The target is an Lrp/AsnC family transcriptional regulator from Halobacteria.

Target sequence: MDMANIRLNDADEAILQHLRDGRVTAAFLAKRTDWEREYLTQRLIRLDEHDLVQNLEGVGLYELLDEPVQA

Starting nanobody, numbered sequentially along the chain: EVQLLESGGGEVQPGGSLRLSCAASGFTLSENYMSWYRQAPGKQREWVSVITTSGRTYYAESVKGRFTISRDNAKNTLYLQMSSLRAEDTAVYYCAKGNDGGDPGRGGSRMYWGQGTLVTVKP

Predicted structure:
């Protein structure tokens, strides 16, 4: 099913790649990438609004719900 | 140029209330994800709340039920209504805007920040 048509940037792609390996937090991603924790938080919230990820129990632990269609 | 000007901070007693404002200029507030962050002395800046372009609101668990984010699009102003304040809410509060429509690129800030407004909850 073709679930998402939002524009993704490099940070979004890195987040989704890590989520394929398991659940993440913004703090975890900040240690594994070059982006700041605050920026990663904003990207995670955006992905959550578009139903690609979800914030488990509202505590900032995210898991993948769906992947955007790749070209 | 993007500017964010916070106001409304001050000293309050535990259980008290404050309303923070963030006047935005240089962009349309309702077309952006707008957030509040806070930084207590000696701690990392932490996310508090966000209002999305569609008007959905989300909160950090530590403030859920006590804080309300809102906006007034006609005034291009973001608000944070804080109630039932506790000592742990003492912090500098920041209004923040991120890039949400294009690739943020490399280097430089990916977030725009105000100068902050201090909230002190005294015993």

All structures and binding outcomes here come from computation, and none has been measured.

## Round 1

Problem: What happens when the binder takes T52R/R56N/R110I/M111N, two substitutions each in CDR2 and CDR3?

Solution: The set is predicted to diminish binding. It replaces T52, which hydrogen-bonds to target E49, along with R110 and M111, which rest against target Y39. The variant cannot be placed reliably, so losing those contacts is only a likely cause. The starting design remains the running best.

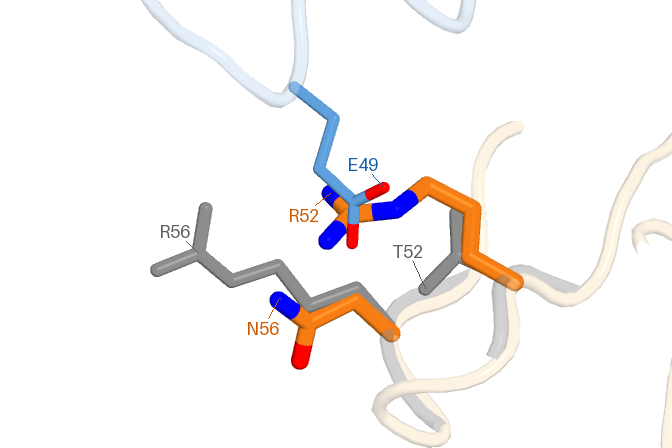
T52R/R56N on the earlier pose near target E49, with old side chains gray, new ones orange and target residues blue. Throughout, dashed lines are the polar contacts of just the one model drawn; the description keeps to bonds found in a majority of the models.

## Round 2

Problem: How does the binder fare with D103Y/R106Y, trading two CDR3 charges for aromatic rings?

Solution: The calculation disfavors the pair and finds no dependable pose. Neither original residue has a steady partner on the target, so contacts do not explain the result.

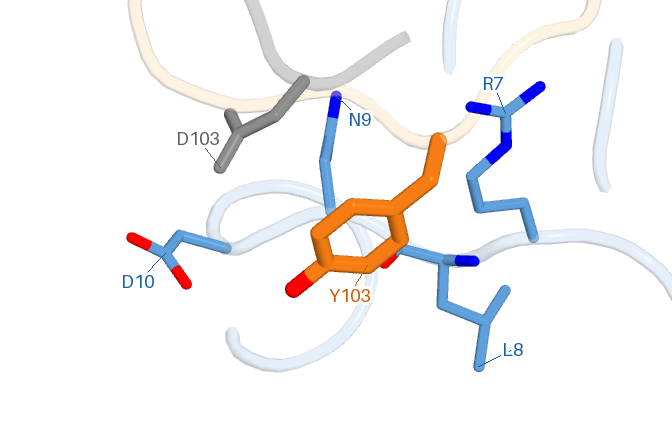
D103Y, overlaid on the earlier pose beside target R7, L8, N9 and D10.

## Round 3

Problem: G101R/S109P puts a positive charge and a rigid ring into CDR3. What follows?

Solution: Binding gets a predicted boost, and the pair joins the running best. Neither position held a steady contact before. Now P109 lies against target Y39, and binder R45 gains a salt bridge to target E38. R101 sits near the like charge of target R7, a possible cost, though the two effects cannot be separated.

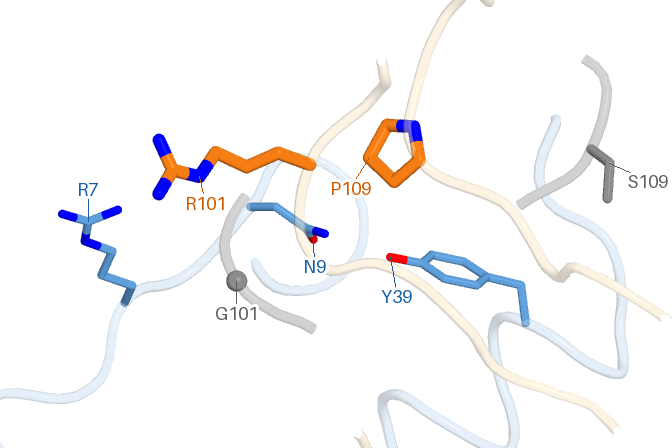
G101R/S109P near target R7, N9 and Y39, with the old binder overlaid on the new pose.

## Round 4

Problem: What does loosening the CDR3 backbone with P104G do?

Solution: This substitution is favored by the calculation and carried forward. Where proline had no lasting contact, G104 makes a backbone hydrogen bond to target W35. Binder G102 now bonds backbone to backbone with target D10. Binder R101 takes over from D100 in bonding to target N9 and no longer crowds target R7. Farther off, binder R56 settles against target E49, while binder Y33 leaves target Q42. Glycine's freedom probably lets the loop lay its backbone along the target.

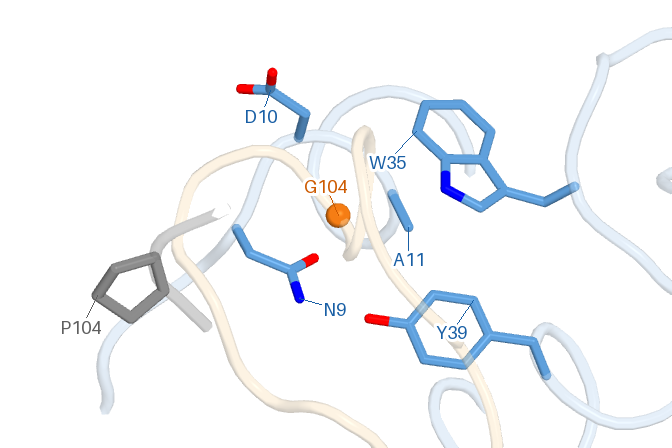
P104G near target N9, D10, A11, W35 and Y39, with the old binder overlaid on the new pose.

## Round 5

Problem: Y58H/G98P/R101G/R110Q alters CDR2 once and CDR3 three times. Which way does it go?

Solution: The combination is predicted to boost binding and becomes the running best. H58 hydrogen-bonds to target E49, which tyrosine only leaned on, although binder Y33 loses its own bond there. P98 presses on target Q42, which glycine merely grazed. G101 keeps the backbone bond to target N9, so that bond needs no arginine. Q110 gives up a salt bridge to target E36 but bonds to the backbone of both D34 and E36, still lying against W35 and Y39. No single substitution can take the credit.

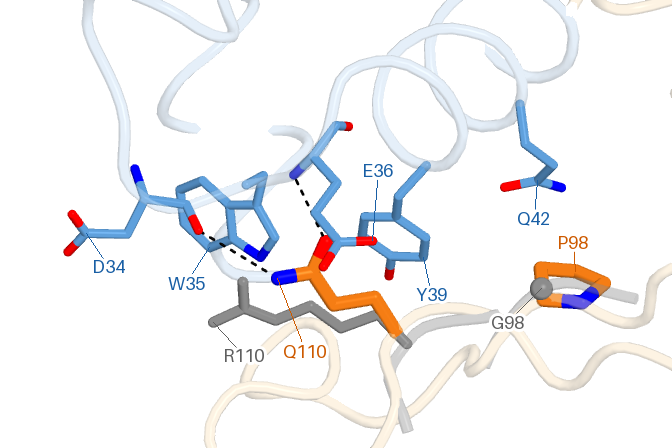
G98P/R110Q with target D34, W35, E36, Y39 and Q42.

## Round 6

Problem: What comes of P98V/G104P/P109G/Q110E, which reshuffles the CDR3 prolines and adds an acid?

Solution: The calculation strongly disfavors it. The pose shifts, and E110 only brushes target Y39, losing glutamine's bonds to target D34 and E36, perhaps through repulsion between acids. Binder N99, G101 and G102 lose their backbone bonds too. V98 reaches target Y39, and P104 leaves target W35 for R43 and R46, but these new contacts evidently do not compensate.

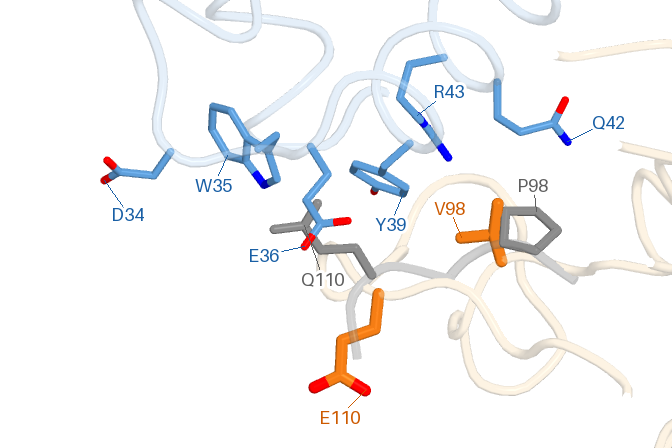
P98V/Q110E with target D34, W35, E36, Y39, Q42 and R43.

## Round 7

Problem: How does a flexible, polar side chain do in CDR3, as P98Q alone?

Solution: It is predicted to diminish binding sharply. The proline that sat against target Q42 is gone, and no trustworthy pose emerges. The ring may matter for shaping the loop as well as for touching the target.

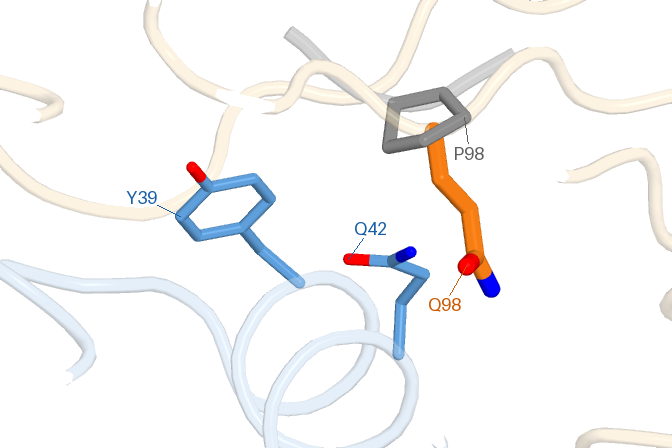
P98Q, overlaid on the earlier pose beside target Y39 and Q42.

## Round 8

Problem: What if G104N gives the middle of CDR3 an amide side chain?

Solution: The substitution is heavily disfavored by the calculation. N104 hydrogen-bonds to target N9 and D10 and touches W35. However, glycine's backbone bond to W35 disappears, as do the bond from binder G102 to target D10 and the contact of binder R106 with W35. The side chain appears to win its contacts by disturbing a better loop arrangement.

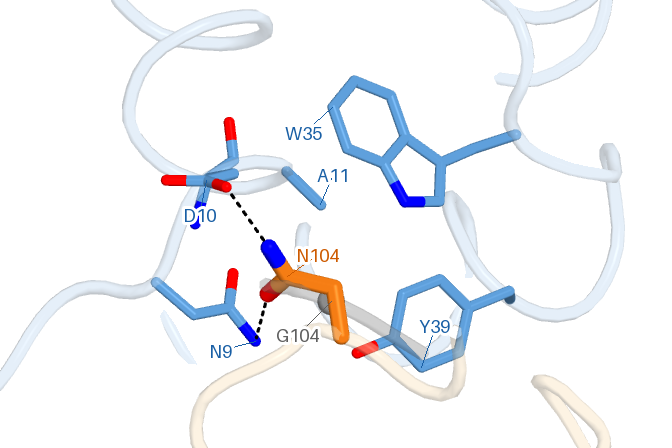
G104N with target N9, D10, A11, W35 and Y39.

## Round 9

Problem: Where does V50F/D100H/G102S/M111H, spanning CDR2 and CDR3, lead?

Solution: Predicted binding is greatly diminished, and the pose is uncertain. The set removes the salt bridge from D100 to target R43. It also alters G102, bonded to target D10, and M111, against target Y39, and adds bulk where V50 skims target I45. Any of these could be responsible.

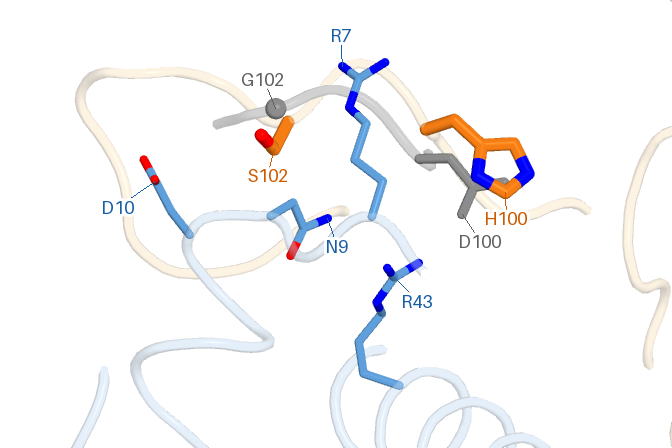
D100H/G102S, overlaid on the earlier pose beside target R7, N9, D10 and R43.

## Round 10

Problem: Y33R/V50D places opposite charges in CDR1 and CDR2. What is the effect?

Solution: The calculation disfavors the pair by a wide margin and cannot settle on a pose. Y33 lay against target R46 and E49, so arginine there might meet repulsion as well as attraction. D50 would put a charge beside hydrophobic target I45, plausibly another mismatch.

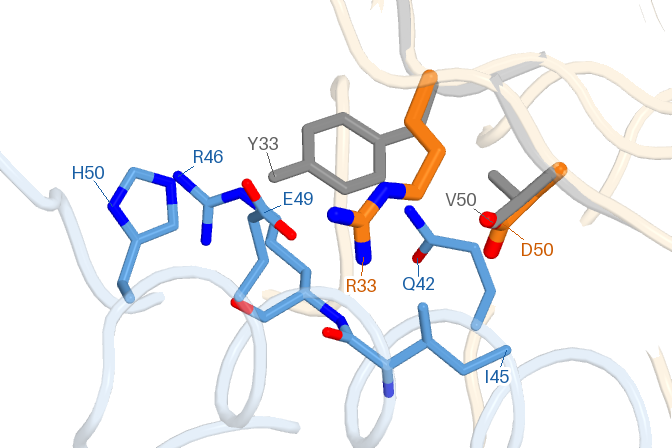
Y33R/V50D, overlaid on the earlier pose beside target Q42, I45, R46, E49 and H50.

## Round 11

Problem: What about L29F/G104P/Q110E/M111F, with one substitution in CDR1 and three in CDR3?

Solution: These are predicted to diminish binding severely, with no reliable pose to inspect. L29 had no steady contact, but G104 bonded to target W35, Q110 to target D34 and E36, and M111 touched target Y39. G104P and Q110E also appear in round 6, which casts suspicion on them without isolating either.

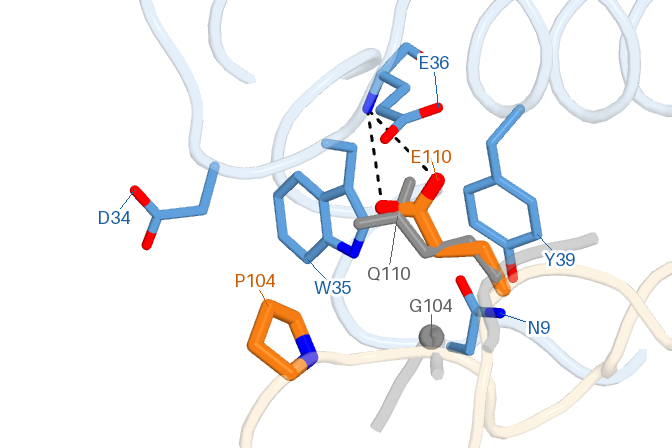
G104P/Q110E with target N9, D34, W35, E36 and Y39.

## Round 12

Problem: How does CDR3 respond to the adjacent tyrosines of P98Y/N99Y?

Solution: They are strongly disfavored by the calculation. Previously P98 met target Q42 and the N99 backbone bonded to target Y39, but the variant has no convincing placement. Two large rings may be too much for a stretch so close to the target helix.

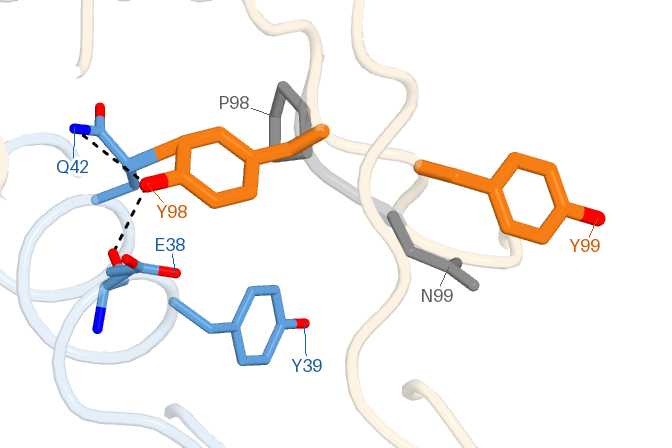
P98Y/N99Y with target E38, Y39 and Q42.

## Round 13

Problem: What does a hydrophobic side chain bring to CDR3, as P98L alone?

Solution: It is predicted to diminish binding, though less than P98Q. L98 touches target Y39 as well as Q42, and binder Y37 and M111 gain contacts with Q42. Yet binder Q110 loses its bond to the backbone of target D34. Leucine may supply proline's nonpolar surface without its hold on the loop's shape.

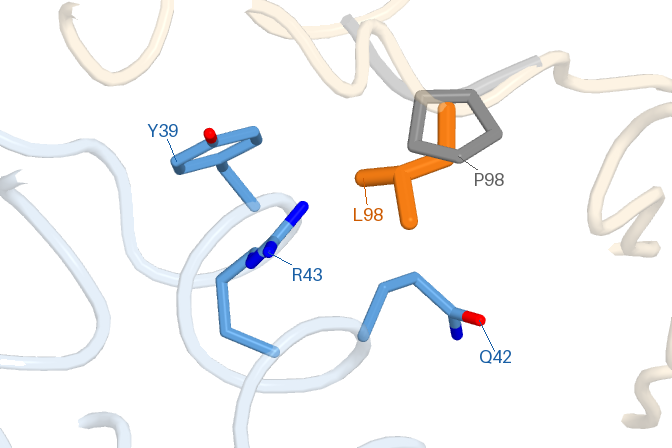
P98L with target Y39, Q42 and R43.

## Round 14

Problem: N99H/Q110V replaces two CDR3 amides. What should we expect?

Solution: The calculation heavily disfavors the pair and leaves its pose unresolved. Valine cannot reproduce the side-chain bonds from Q110 to the backbone of target D34 and E36. Histidine might also upset the backbone bond from N99 to target Y39.

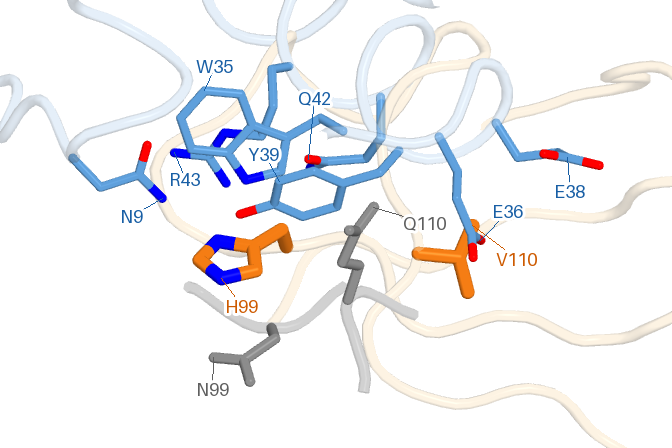
N99H/Q110V, overlaid on the earlier pose near target residues including W35, E36 and Y39.

## Round 15

Problem: What happens when R56Y exchanges a CDR2 charge for a ring?

Solution: This one substitution is predicted to diminish binding greatly. In the running best, R56 lies against target E49 and forms a salt bridge with it, whereas Y56 hardly reaches it. Binder S35 gains a bond to target Q42 and binder P98 a contact with target Y39, but the lost charge pair seems to matter more.

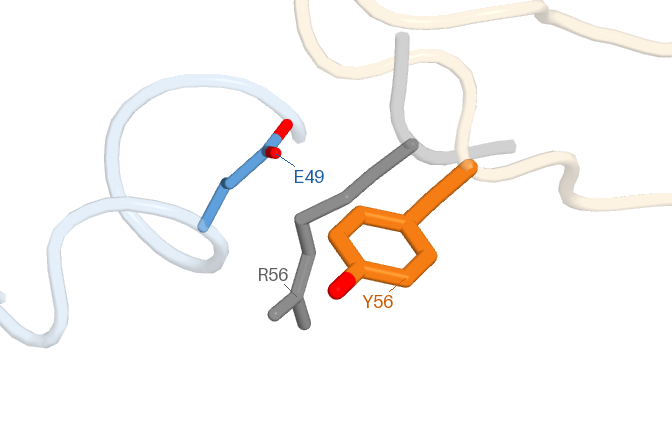
R56Y with target E49.

## Round 16

Problem: N99G/Q110R removes one CDR3 side chain and restores an original arginine. How does it fare?

Solution: It is sharply disfavored by the calculation. G99 loses the backbone bond to target Y39, and R110 retains only a contact with target E36. Binder D100, G101 and G104 also lose their links to target R43, N9 and W35, respectively. Since earlier running bests carried R110, arginine alone may not explain so wide a loss.

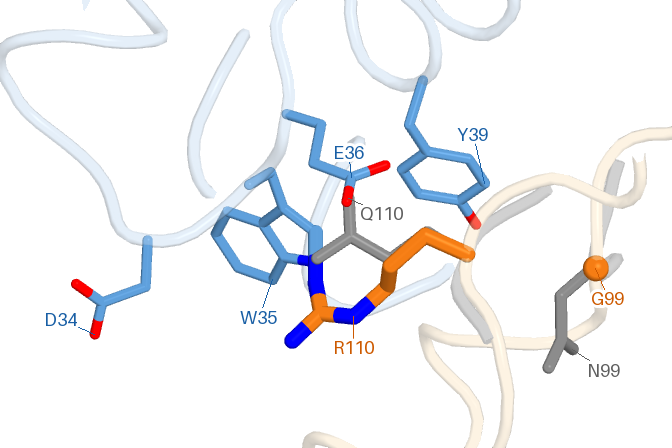
N99G/Q110R with target D34, W35, E36 and Y39.

## What the target wants

The overall best is the round 5 design, which the calculation strongly favors over the start. It carries Y58H/G98P/P104G/S109P/R110Q, with position 101 back to glycine.

Final sequence: EVQLLESGGGEVQPGGSLRLSCAASGFTLSENYMSWYRQAPGKQREWVSVITTSGRTHYAESVKGRFTISRDNAKNTLYLQMSSLRAEDTAVYYCAKPNDGGDGGRGGPQMYWGQGTLVTVKP

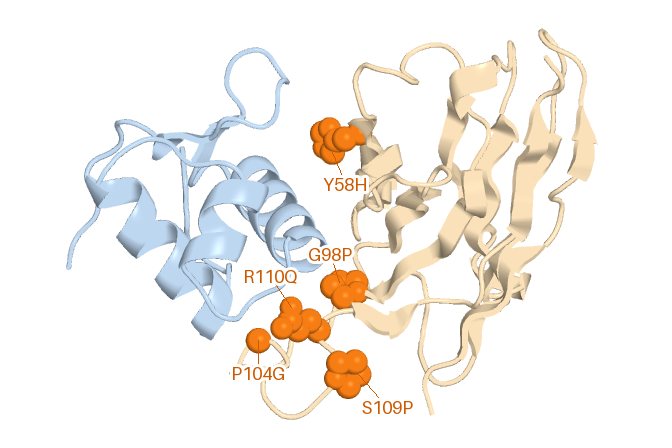
The whole final complex, with the target pale blue, the binder pale orange and side chains that differ from the start as orange spheres.

The predictions favor a binder that covers the target helix from R37 to H50. Framework residues Y37, R45 and W113 gather around target E38, and binder W47 covers target T41 and I45, although no round varies them. Around target E49, the favored binder offers a positive side chain at 56, supported by aromatic Y33 and hydrogen-bonding H58.

In CDR3, single substitutions support rigid proline at 98 and glycine at 104. Less directly, the predictions favor a neutral amide at 110 for the backbone of target D34 and E36, an acid at 100 for target R43, and methionine at 111 for target Y39. They disfavor a side chain at 104, larger residues at 98 and tyrosine in place of R56. Extra contacts repeatedly fail to pay when they cost the loop its hydrogen bonds to the target.